# Reviewing a nanobody against a Trichoplax calponin-homology domain

The target is a calponin-homology (CH) domain-containing protein from Trichoplax, and the sequence used may cover just one domain of it.

Target sequence: MADIAPGYWLSPPKTYSSRDKRDLGKEMKVLHWISAIIGRSLGDDNAPAKLRDGIALCELINQLQPGSVSSITRSRSSFGKIQNISKFLKAAELYGVNKEDLFLPSTLYDGHHMVEVINAIESLALRVSHML

The site is a set of helical surfaces and their neighbouring loops, mixing exposed hydrophobic side chains with polar and charged ones. The binder is a 118-residue nanobody, numbered sequentially along its chain rather than by an antibody convention.

Starting nanobody: QVQLVESGGGLVQAGGSLRLSCAASRSISSIDFFGWYRQAPGKQRELVADIDRDGSTDYADSVKGRFTIARDNAKNTAYLQMNSLKPEDTAVYYCNALKYRSIYLDLWGQGTQVTVSS

In silico complex, binder last:
Amino acid sequence: MADIAPGYWLSPPKTYSSRDKRDLGKEMKVLHWISAIIGRSLGDDNAPAKLRDGIALCELINQLQPGSVSSITRSRSSFGKIQNISKFLKAAELYGVNKEDLFLPSTLYDGHHMVEVINAIESLALRVSHML
Amino acid sequence: QVQLVESGGGLVQAGGSLRLSCAASRSISSIDFFGWYRQAPGKQRELVADIDRDGSTDYADSVKGRFTIARDNAKNTAYLQMNSLKPEDTAVYYCNALKYRSIYLDLWGQGTQVTVSS
Repeated sequence: MADIAPGYWLSPPKTYSSRDKRDLGKEMKVLHWISAIIGRSLGDDNAPAKLRDGIALCELINQLQPGSVSSITRSRSSFGKIQNISKFLKAAELYGVNKEDLFLPSTLYDGHHMVEVINAIESLALRVSHML
Repeated sequence: QVQLVESGGGLVQAGGSLRLSCAASRSISSIDFFGWYRQAPGKQRELVADIDRDGSTDYADSVKGRFTIARDNAKNTAYLQMNSLKPEDTAVYYCNALKYRSIYLDLWGQGTQVTVSS
């Protein structure tokens, strides 16, 4: 009759829990990893703002596999920023990140569901670790 | 397969005008952004102009005041009006379209040649 504690069985479904479960420690770790690869500091915090224009992410994937993004747009328009994010996502999939682990450009650009963004970058980092 | 089709390119004298069009090869749901890129021989592709769903525009400094981007949302078509053309505007012009909520709806045209003679 009795379940184990109700909270234990109610581990949230992905669709409802992901929005507010930011892990700032993981975000800092990810920013540090990206910073090390691209050779410039993104700092320790505020990953949504630091990654929003897609430039650091495009630089990251180009360091991992040169030529992955042929041009990075430095326009201040939302089009250019969203284009950079889209270029990164396509390149990450080609590098080996599973499609289900990717996020939509709007997820990062609007700063919603940063857990999805961080998970995608961690999936990319795992692919680097298993590069054969 | 959906593709963008550019038209309106050609040869024009310096100071002249051209109007480029960009349309989806078949009907698709609304496009969030249209952008025009150009690529001259030996140079990287550069963003020239873009327009969002609400009609907000942005331009590269090199074309500001001479080029105008517009869109027809009902037809999923974008236009680039190019006035006061210069020889340095000579390039292949590419249309690009994005839907905000998809990484796989990043459509590109085949390009249309614009040649500006002095």

Nothing here is measured in a laboratory: the structures and the effect of each change are all computed.

In the starting model, nanobody residues Phe33, Tyr37, Leu47, Asp50, Asn96 and Leu98 surround target Phe79. The nanobody's CDR3 loop also reaches target Ile82, Gln83, Lys90, Glu93 and Asp110, among others. Each step makes substitutions in the parent sequence, the best design up to that point, and is compared with it. All substitutions are in the nanobody.

## Step 1: Y100S and R101P

Predicted affinity following Y100S and R101P, both in CDR3, turns out lower. In the parent, Tyr100 lies against target Ile82, Ser106 and Tyr109 and hydrogen-bonds to Asp110, while Arg101 only grazes target Leu104 and Ser106. The variant has no reliable modelled pose. Serine is probably too short to replace the ring, and proline restricts the loop's backbone, so either could be responsible. The parent sequence stays.

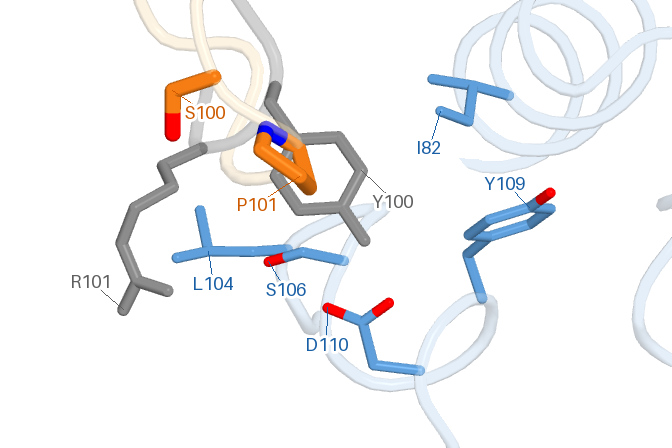
Y100S and R101P near target Ile82, Leu104, Ser106, Tyr109 and Asp110, with old side chains in gray, new ones in orange and target residues in blue. Only one of the repeated predictions is pictured each time, with dashes for its possible hydrogen bonds; the text counts only contacts that most of the models share.

## Step 2: Y104W

The Y104W variant, altered in CDR3, is predicted to bind better than its parent. Tyr104 hydrogen-bonds to target Glu93 and rests against it and Lys99. With tryptophan the pose shifts, and the new ring sits among target Tyr8, Leu10, Ser86, Leu89, Lys90 and Pro105, with a hydrogen bond to Ser86. The larger indole plausibly suits this more hydrophobic patch.

Hydrogen bonds also appear elsewhere, from nanobody Gln44 to the backbone of target Ser70, and from the backbones of nanobody Arg45 and Tyr100 to target Ser71 and Ser106, respectively. The gain may therefore belong to the whole new arrangement. Y104W is carried forward.

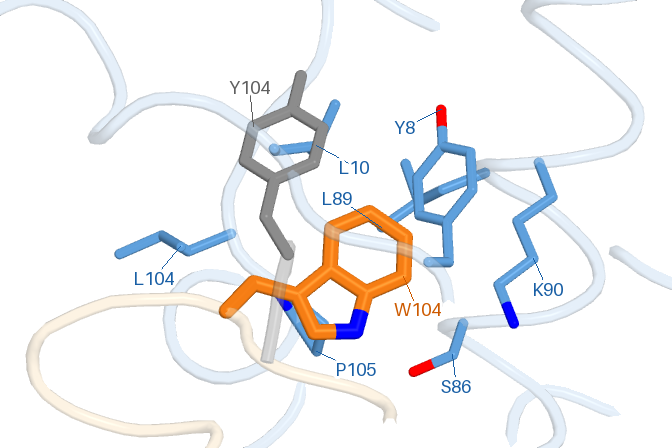
Y104W among target Tyr8, Leu10, Ser86, Leu89, Lys90 and Pro105, with the old binder laid onto the new pose.

## Step 3: I103S and D106E

Carrying I103S and D106E in CDR3, the nanobody is essentially unchanged in predicted binding. Ile103 packs against target Trp9, which serine only brushes. Glu106 keeps the aspartate's salt bridge to target Lys90 and its backbone hydrogen bond with Tyr8, but trades a hydrogen bond to Gln83 for one to Ser86.

Nanobody Trp104 picks up target Ile82 as Leu98 loses it, and Arg101 gives up its links to target Ser106 and Asp110. Gains and losses may cancel, and neither substitution is kept at this step.

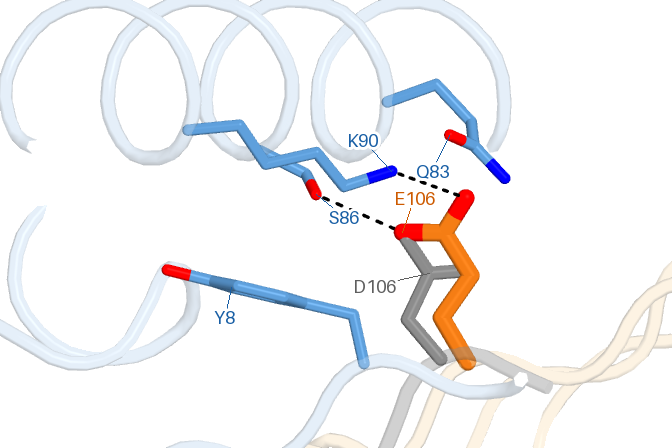
D106E beside target Tyr8, Gln83, Ser86 and Lys90.

## Step 4: D50A and R101I

Set against the parent sequence, the variant with D50A and R101I is predicted to bind far more weakly. Asp50, in CDR2, hydrogen-bonds to target Ser77 and lies against Phe79. Arg101, in CDR3, forms a salt bridge with target Asp110 and a backbone hydrogen bond to Ser106. No dependable pose emerges for the variant. Both new side chains are nonpolar and cannot make the old polar side-chain contacts, but their effects cannot be separated. Both are discarded.

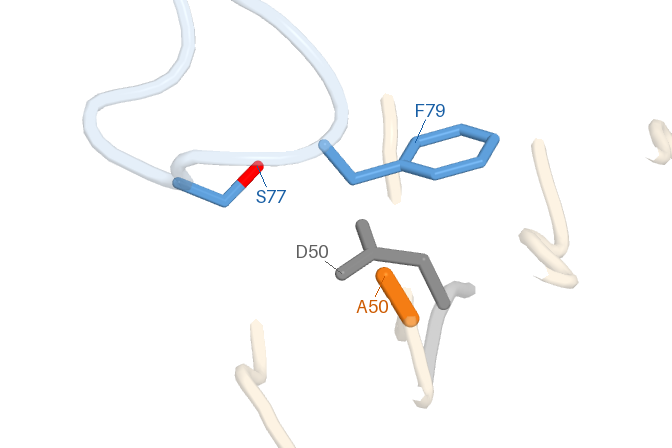
D50A next to target Ser77 and Phe79.

## Step 5: D50K and L107V

The variant with D50K and L107V is expected to bind much less strongly. Lysine puts a long, positive side chain where CDR2 Asp50 meets target Ser77 and Phe79. Leu107, in CDR3, has only glancing contact with target Pro6 and Gly7. The variant cannot be placed with confidence. The charge reversal is the likelier cause, given how little Leu107 touches, though this pair does not prove it. The parent sequence is retained.

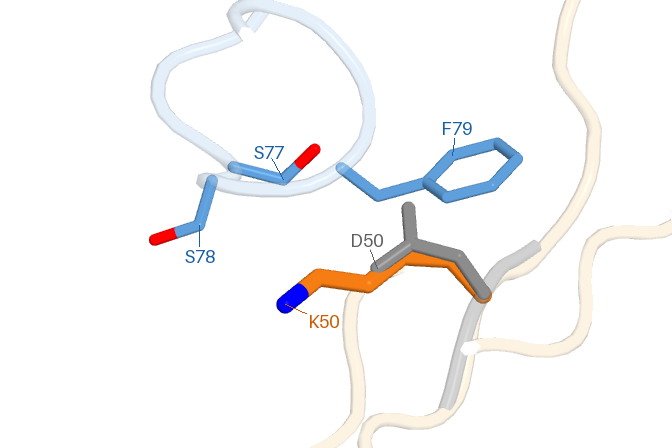
D50K near target Ser77, Ser78 and Phe79, with the variant laid onto the earlier design's pose.

## Step 6: F33I and L98I

Predicted affinity after F33I and L98I comes out far lower. Phe33, in CDR1, covers target Ser78, Phe79 and Ile82, and Leu98, in CDR3, meets Phe79 and Ile82. The variant yields no trustworthy pose. Isoleucine is also hydrophobic, but it branches close to the backbone and has no flat ring, so the result suggests that shape matters at one or both positions. Neither substitution is kept.

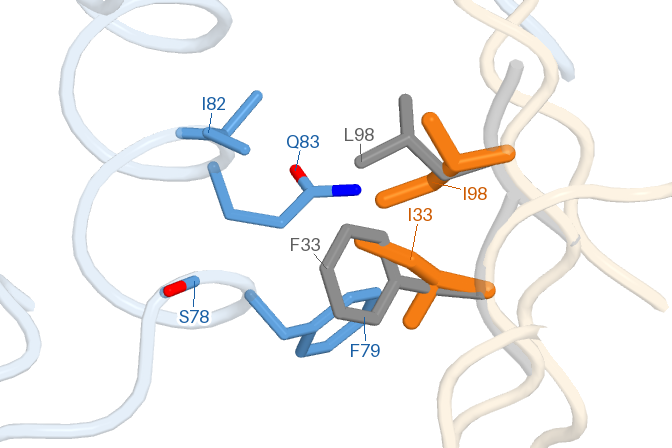
F33I and L98I around target Ser78, Phe79, Ile82 and Gln83, with the variant laid onto the earlier design's pose.

## Step 7: N96S and I103S

With N96S and I103S in CDR3, predicted binding is judged far better than the parent's. Asn96 touches target Phe79 and hydrogen-bonds to Gln83, and the smaller serine keeps only the hydrogen bond. Ser103 largely gives up the isoleucine's contact with target Trp9.

Nanobody Tyr37, in the framework, now packs against target Gln83 and hydrogen-bonds to it, and Asp106 adds a hydrogen bond to target Ser86. Nanobody Arg45 loses its bond to target Ser71, and Arg101 its links to Ser106 and Asp110. Serine at 96 may leave room for a closer fit around Gln83. I103S brought no net gain with a different partner in step 3, which points toward N96S without isolating it. Both are carried forward.

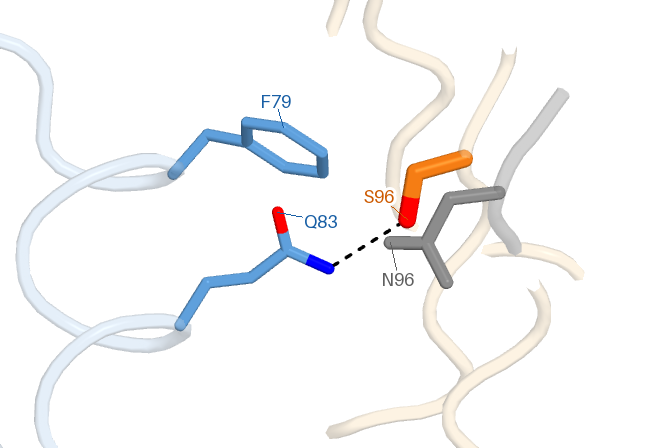
N96S beside target Phe79 and Gln83.

## Step 8: Y100R

Carrying Y100R in CDR3, the nanobody is severely impaired in predicted binding. Arginine forms a salt bridge with target Asp110 in place of the tyrosine's hydrogen bond, but the packing against Ile82, Ser106 and Tyr109 disappears. The pose shifts, and nanobody Trp104 and Asp106 both lose contact with target Ser86. This lone substitution suggests that a complementary charge cannot make up for the fit of the tyrosine ring. Tyr100 stays.

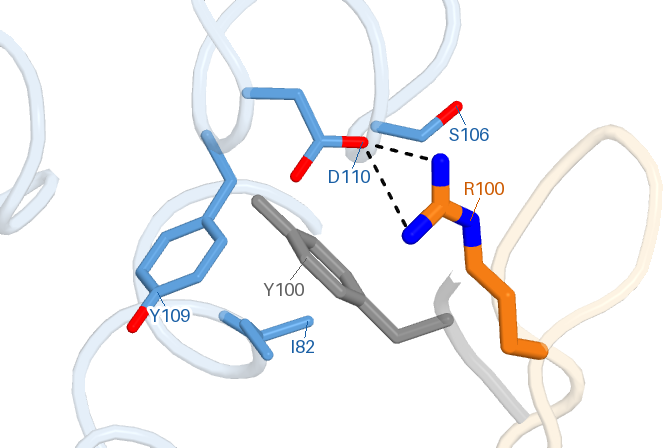
Y100R near target Ile82, Ser106, Tyr109 and Asp110.

## Step 9: F34L and D106E

Compared with the parent sequence, the variant with F34L and D106E is predicted to bind more tightly. Position 34, in CDR1, hardly contacts target Phe79 as either phenylalanine or leucine. In CDR3, Glu106 keeps the aspartate's hydrogen bonds to target Gln83 and Ser86 and its salt bridge to Lys90, while the backbone bond with Tyr8 is lost.

These contacts do not explain the gain. Glutamate's extra reach or altered packing within the nanobody could contribute, but D106E gave no net benefit in the pairing of step 3. Both substitutions join the parent sequence.

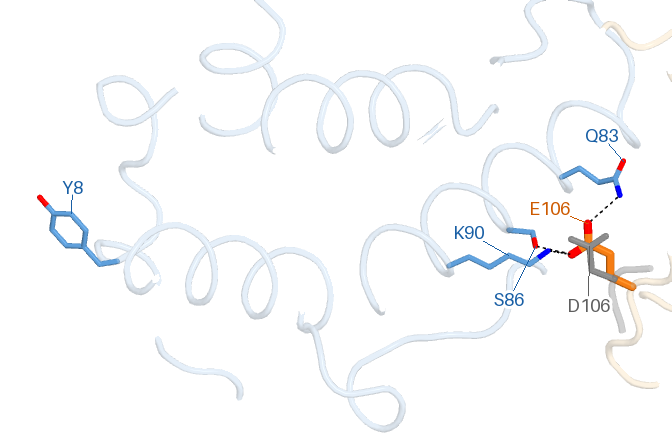
D106E with target Tyr8, Gln83, Ser86 and Lys90.

## Step 10: G35A and Y100W

The variant with G35A and Y100W is expected to bind far less strongly. Gly35, in CDR1, sits at the edge of contact with target Phe79, while CDR3 Tyr100 rests on target Ile82 and Ser106 and hydrogen-bonds to Asp110. The variant has no convincing pose. Alanine may crowd Phe79, and tryptophan is bulkier than tyrosine and lacks its hydroxyl, so either could spoil the fit. The parent is unchanged.

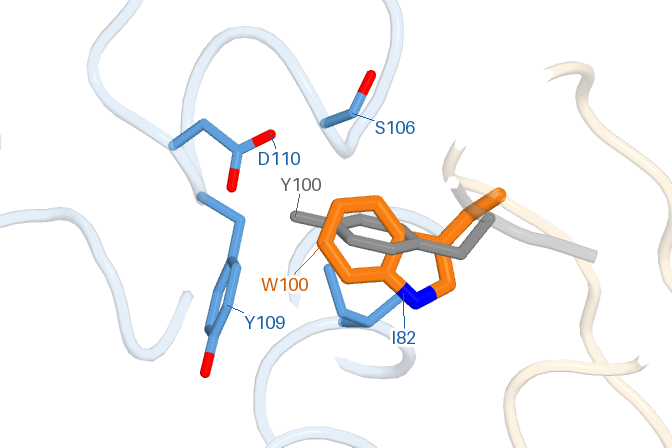
Y100W near target Ile82, Ser106, Tyr109 and Asp110.

## Step 11: D50N

Predicted affinity following D50N, in CDR2, is far lower. Asp50 hydrogen-bonds to target Ser77 beside Phe79, and with asparagine no reliable pose remains. The two side chains are nearly the same size, so the negative charge or the hydrogen-bond accepting pattern of the carboxylate appears to matter. That reading also fits the alanine and lysine variants. Asp50 is retained.

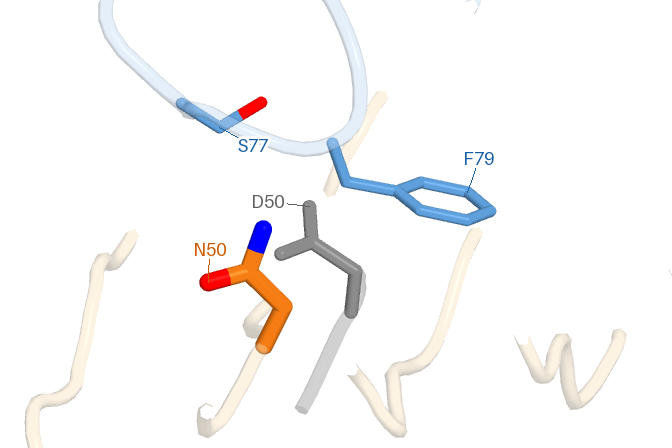
D50N next to target Ser77 and Phe79.

## Step 12: D58Q and Y100N

The variant with D58Q and Y100N is judged far worse in predicted binding. Asp58, in CDR2, forms a salt bridge with target Arg76 and touches Ser77, and neutral glutamine cannot supply that charge. In CDR3, asparagine lacks the ring and reach with which Tyr100 spans target Ile82, Ser106 and Asp110. No settled pose is found. Since replacing Tyr100 alone is already costly in step 8, the importance of Asp58 remains uncertain. Both substitutions are dropped.

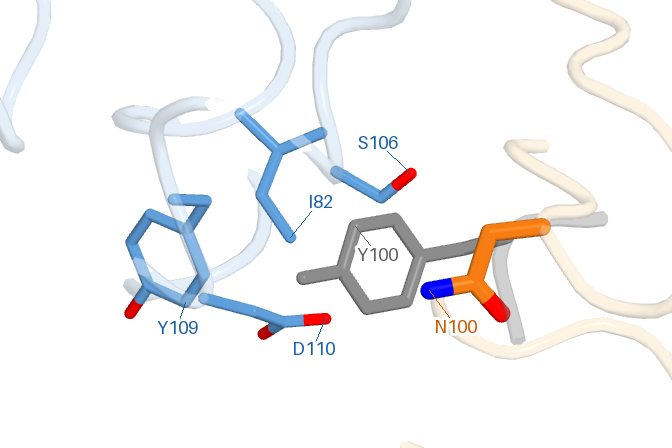
Y100N near target Ile82, Ser106, Tyr109 and Asp110, with the variant laid onto the earlier design's pose.

## Step 13: L34P and G35A

Carrying L34P and G35A in CDR1, the nanobody is greatly impaired in predicted binding. Leu34 and Gly35 only skim target Phe79, so lost contacts do little to explain why the variant has no credible pose. Proline may distort the strand that supports nanobody Phe33, and alanine may take up space that target Phe79 needs. The parent sequence stays.

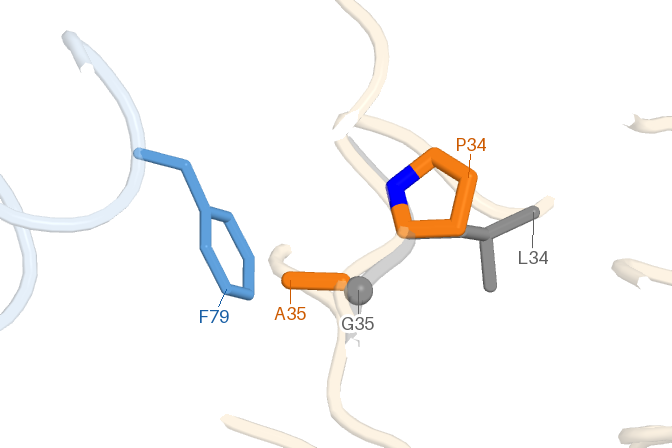
L34P and G35A near target Phe79, with the variant laid onto the earlier design's pose.

## Step 14: G35N

Against its parent, the G35N variant is predicted to bind much more weakly. The new CDR1 side chain presses on target Phe79, which glycine scarcely reaches, and the pose shifts. Nanobody Tyr37 loses its packing on target Gln83, Ser96 loses its hydrogen bond to that residue, and Leu47 leaves target Thr73. Nanobody Arg101 regains target Ser106 and Asp110, and Trp104 meets Gln83, without making up the loss.

Glycine probably serves by leaving room for Phe79, which would also fit both variants containing G35A. Gly35 is kept.

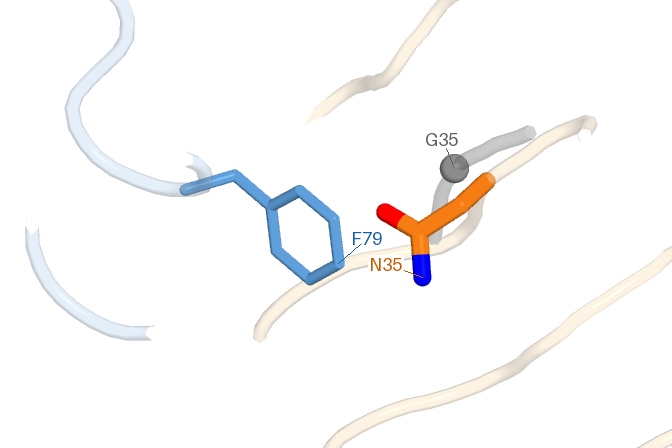
G35N against target Phe79.

## Step 15: S96N and E106T

The variant with S96N and E106T, both in CDR3, is expected to bind far less strongly. Asn96 touches target Phe79 again and still hydrogen-bonds to Gln83. The short, neutral Thr106 only brushes target Gly7, Tyr8 and Gln83, losing the glutamate's hydrogen bonds to Gln83 and Ser86 and its salt bridge to Lys90.

Nanobody Tyr37 also releases target Gln83, mirroring step 7, and Asp58 loses its salt bridge to target Arg76. Hydrogen bonds gained from the backbone of nanobody Tyr100 to target Ser106, and from Trp104 to target Ser86, do not compensate. Both substitutions may contribute, and neither is kept.

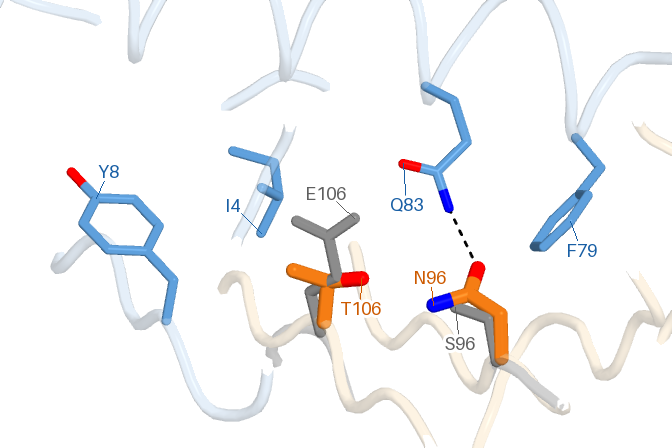
S96N and E106T near target Ile4, Tyr8, Phe79 and Gln83, with the old binder laid onto the new pose.

## The resulting design

The best design is the one from step 9, which carries F34L, N96S, I103S, Y104W and D106E. It is predicted to bind far better than the starting nanobody, and its interface is modelled with confidence.

Final nanobody: QVQLVESGGGLVQAGGSLRLSCAASRSISSIDFLGWYRQAPGKQRELVADIDRDGSTDYADSVKGRFTIARDNAKNTAYLQMNSLKPEDTAVYYCSALKYRSSWLELWGQGTQVTVSS

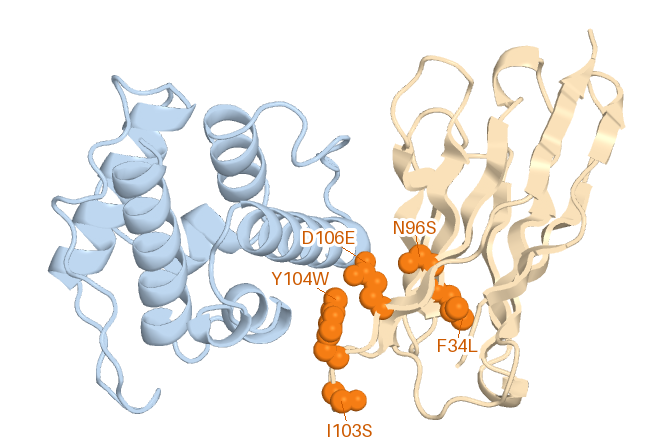
The whole final complex, with the target in pale blue, the binder in pale orange and the side chains that differ from the start as orange spheres.

## What the target asks of a binder

The predictions favor a close-fitting pocket for target Phe79, lined by nanobody Phe33, Tyr37, Leu47 and Leu98, with glycine at 35 apparently leaving it room. At the rim they favor aspartate at 50, hydrogen-bonded to target Ser77. Nanobody Asp58 pairs with target Arg76, although its contribution is not tested alone.

Along the target helix that carries Gln83, Ser86 and Lys90, the favored designs offer polar partners: a small serine at 96, the hydroxyl of Tyr37 and an acidic side chain at 106. Two CDR3 aromatics flank target Ile82. Tyrosine at 100 also reaches target Ser106 and Asp110, and tryptophan at 104 covers target Ser86 and Pro105. Position 103 does not appear to need a hydrophobic side chain.

The clearest things to avoid, from single substitutions, are asparagine at 35 or 50 and arginine at 100. Every other replacement tried at those positions also fares worse in the predictions, though always alongside a second change. Paired results likewise argue against isoleucines at 33 and 98, proline at 34 or 101, and a short neutral residue at 106. An added contact or salt bridge is not enough in these models if it unsettles the fit around target Phe79, Ile82 and Gln83.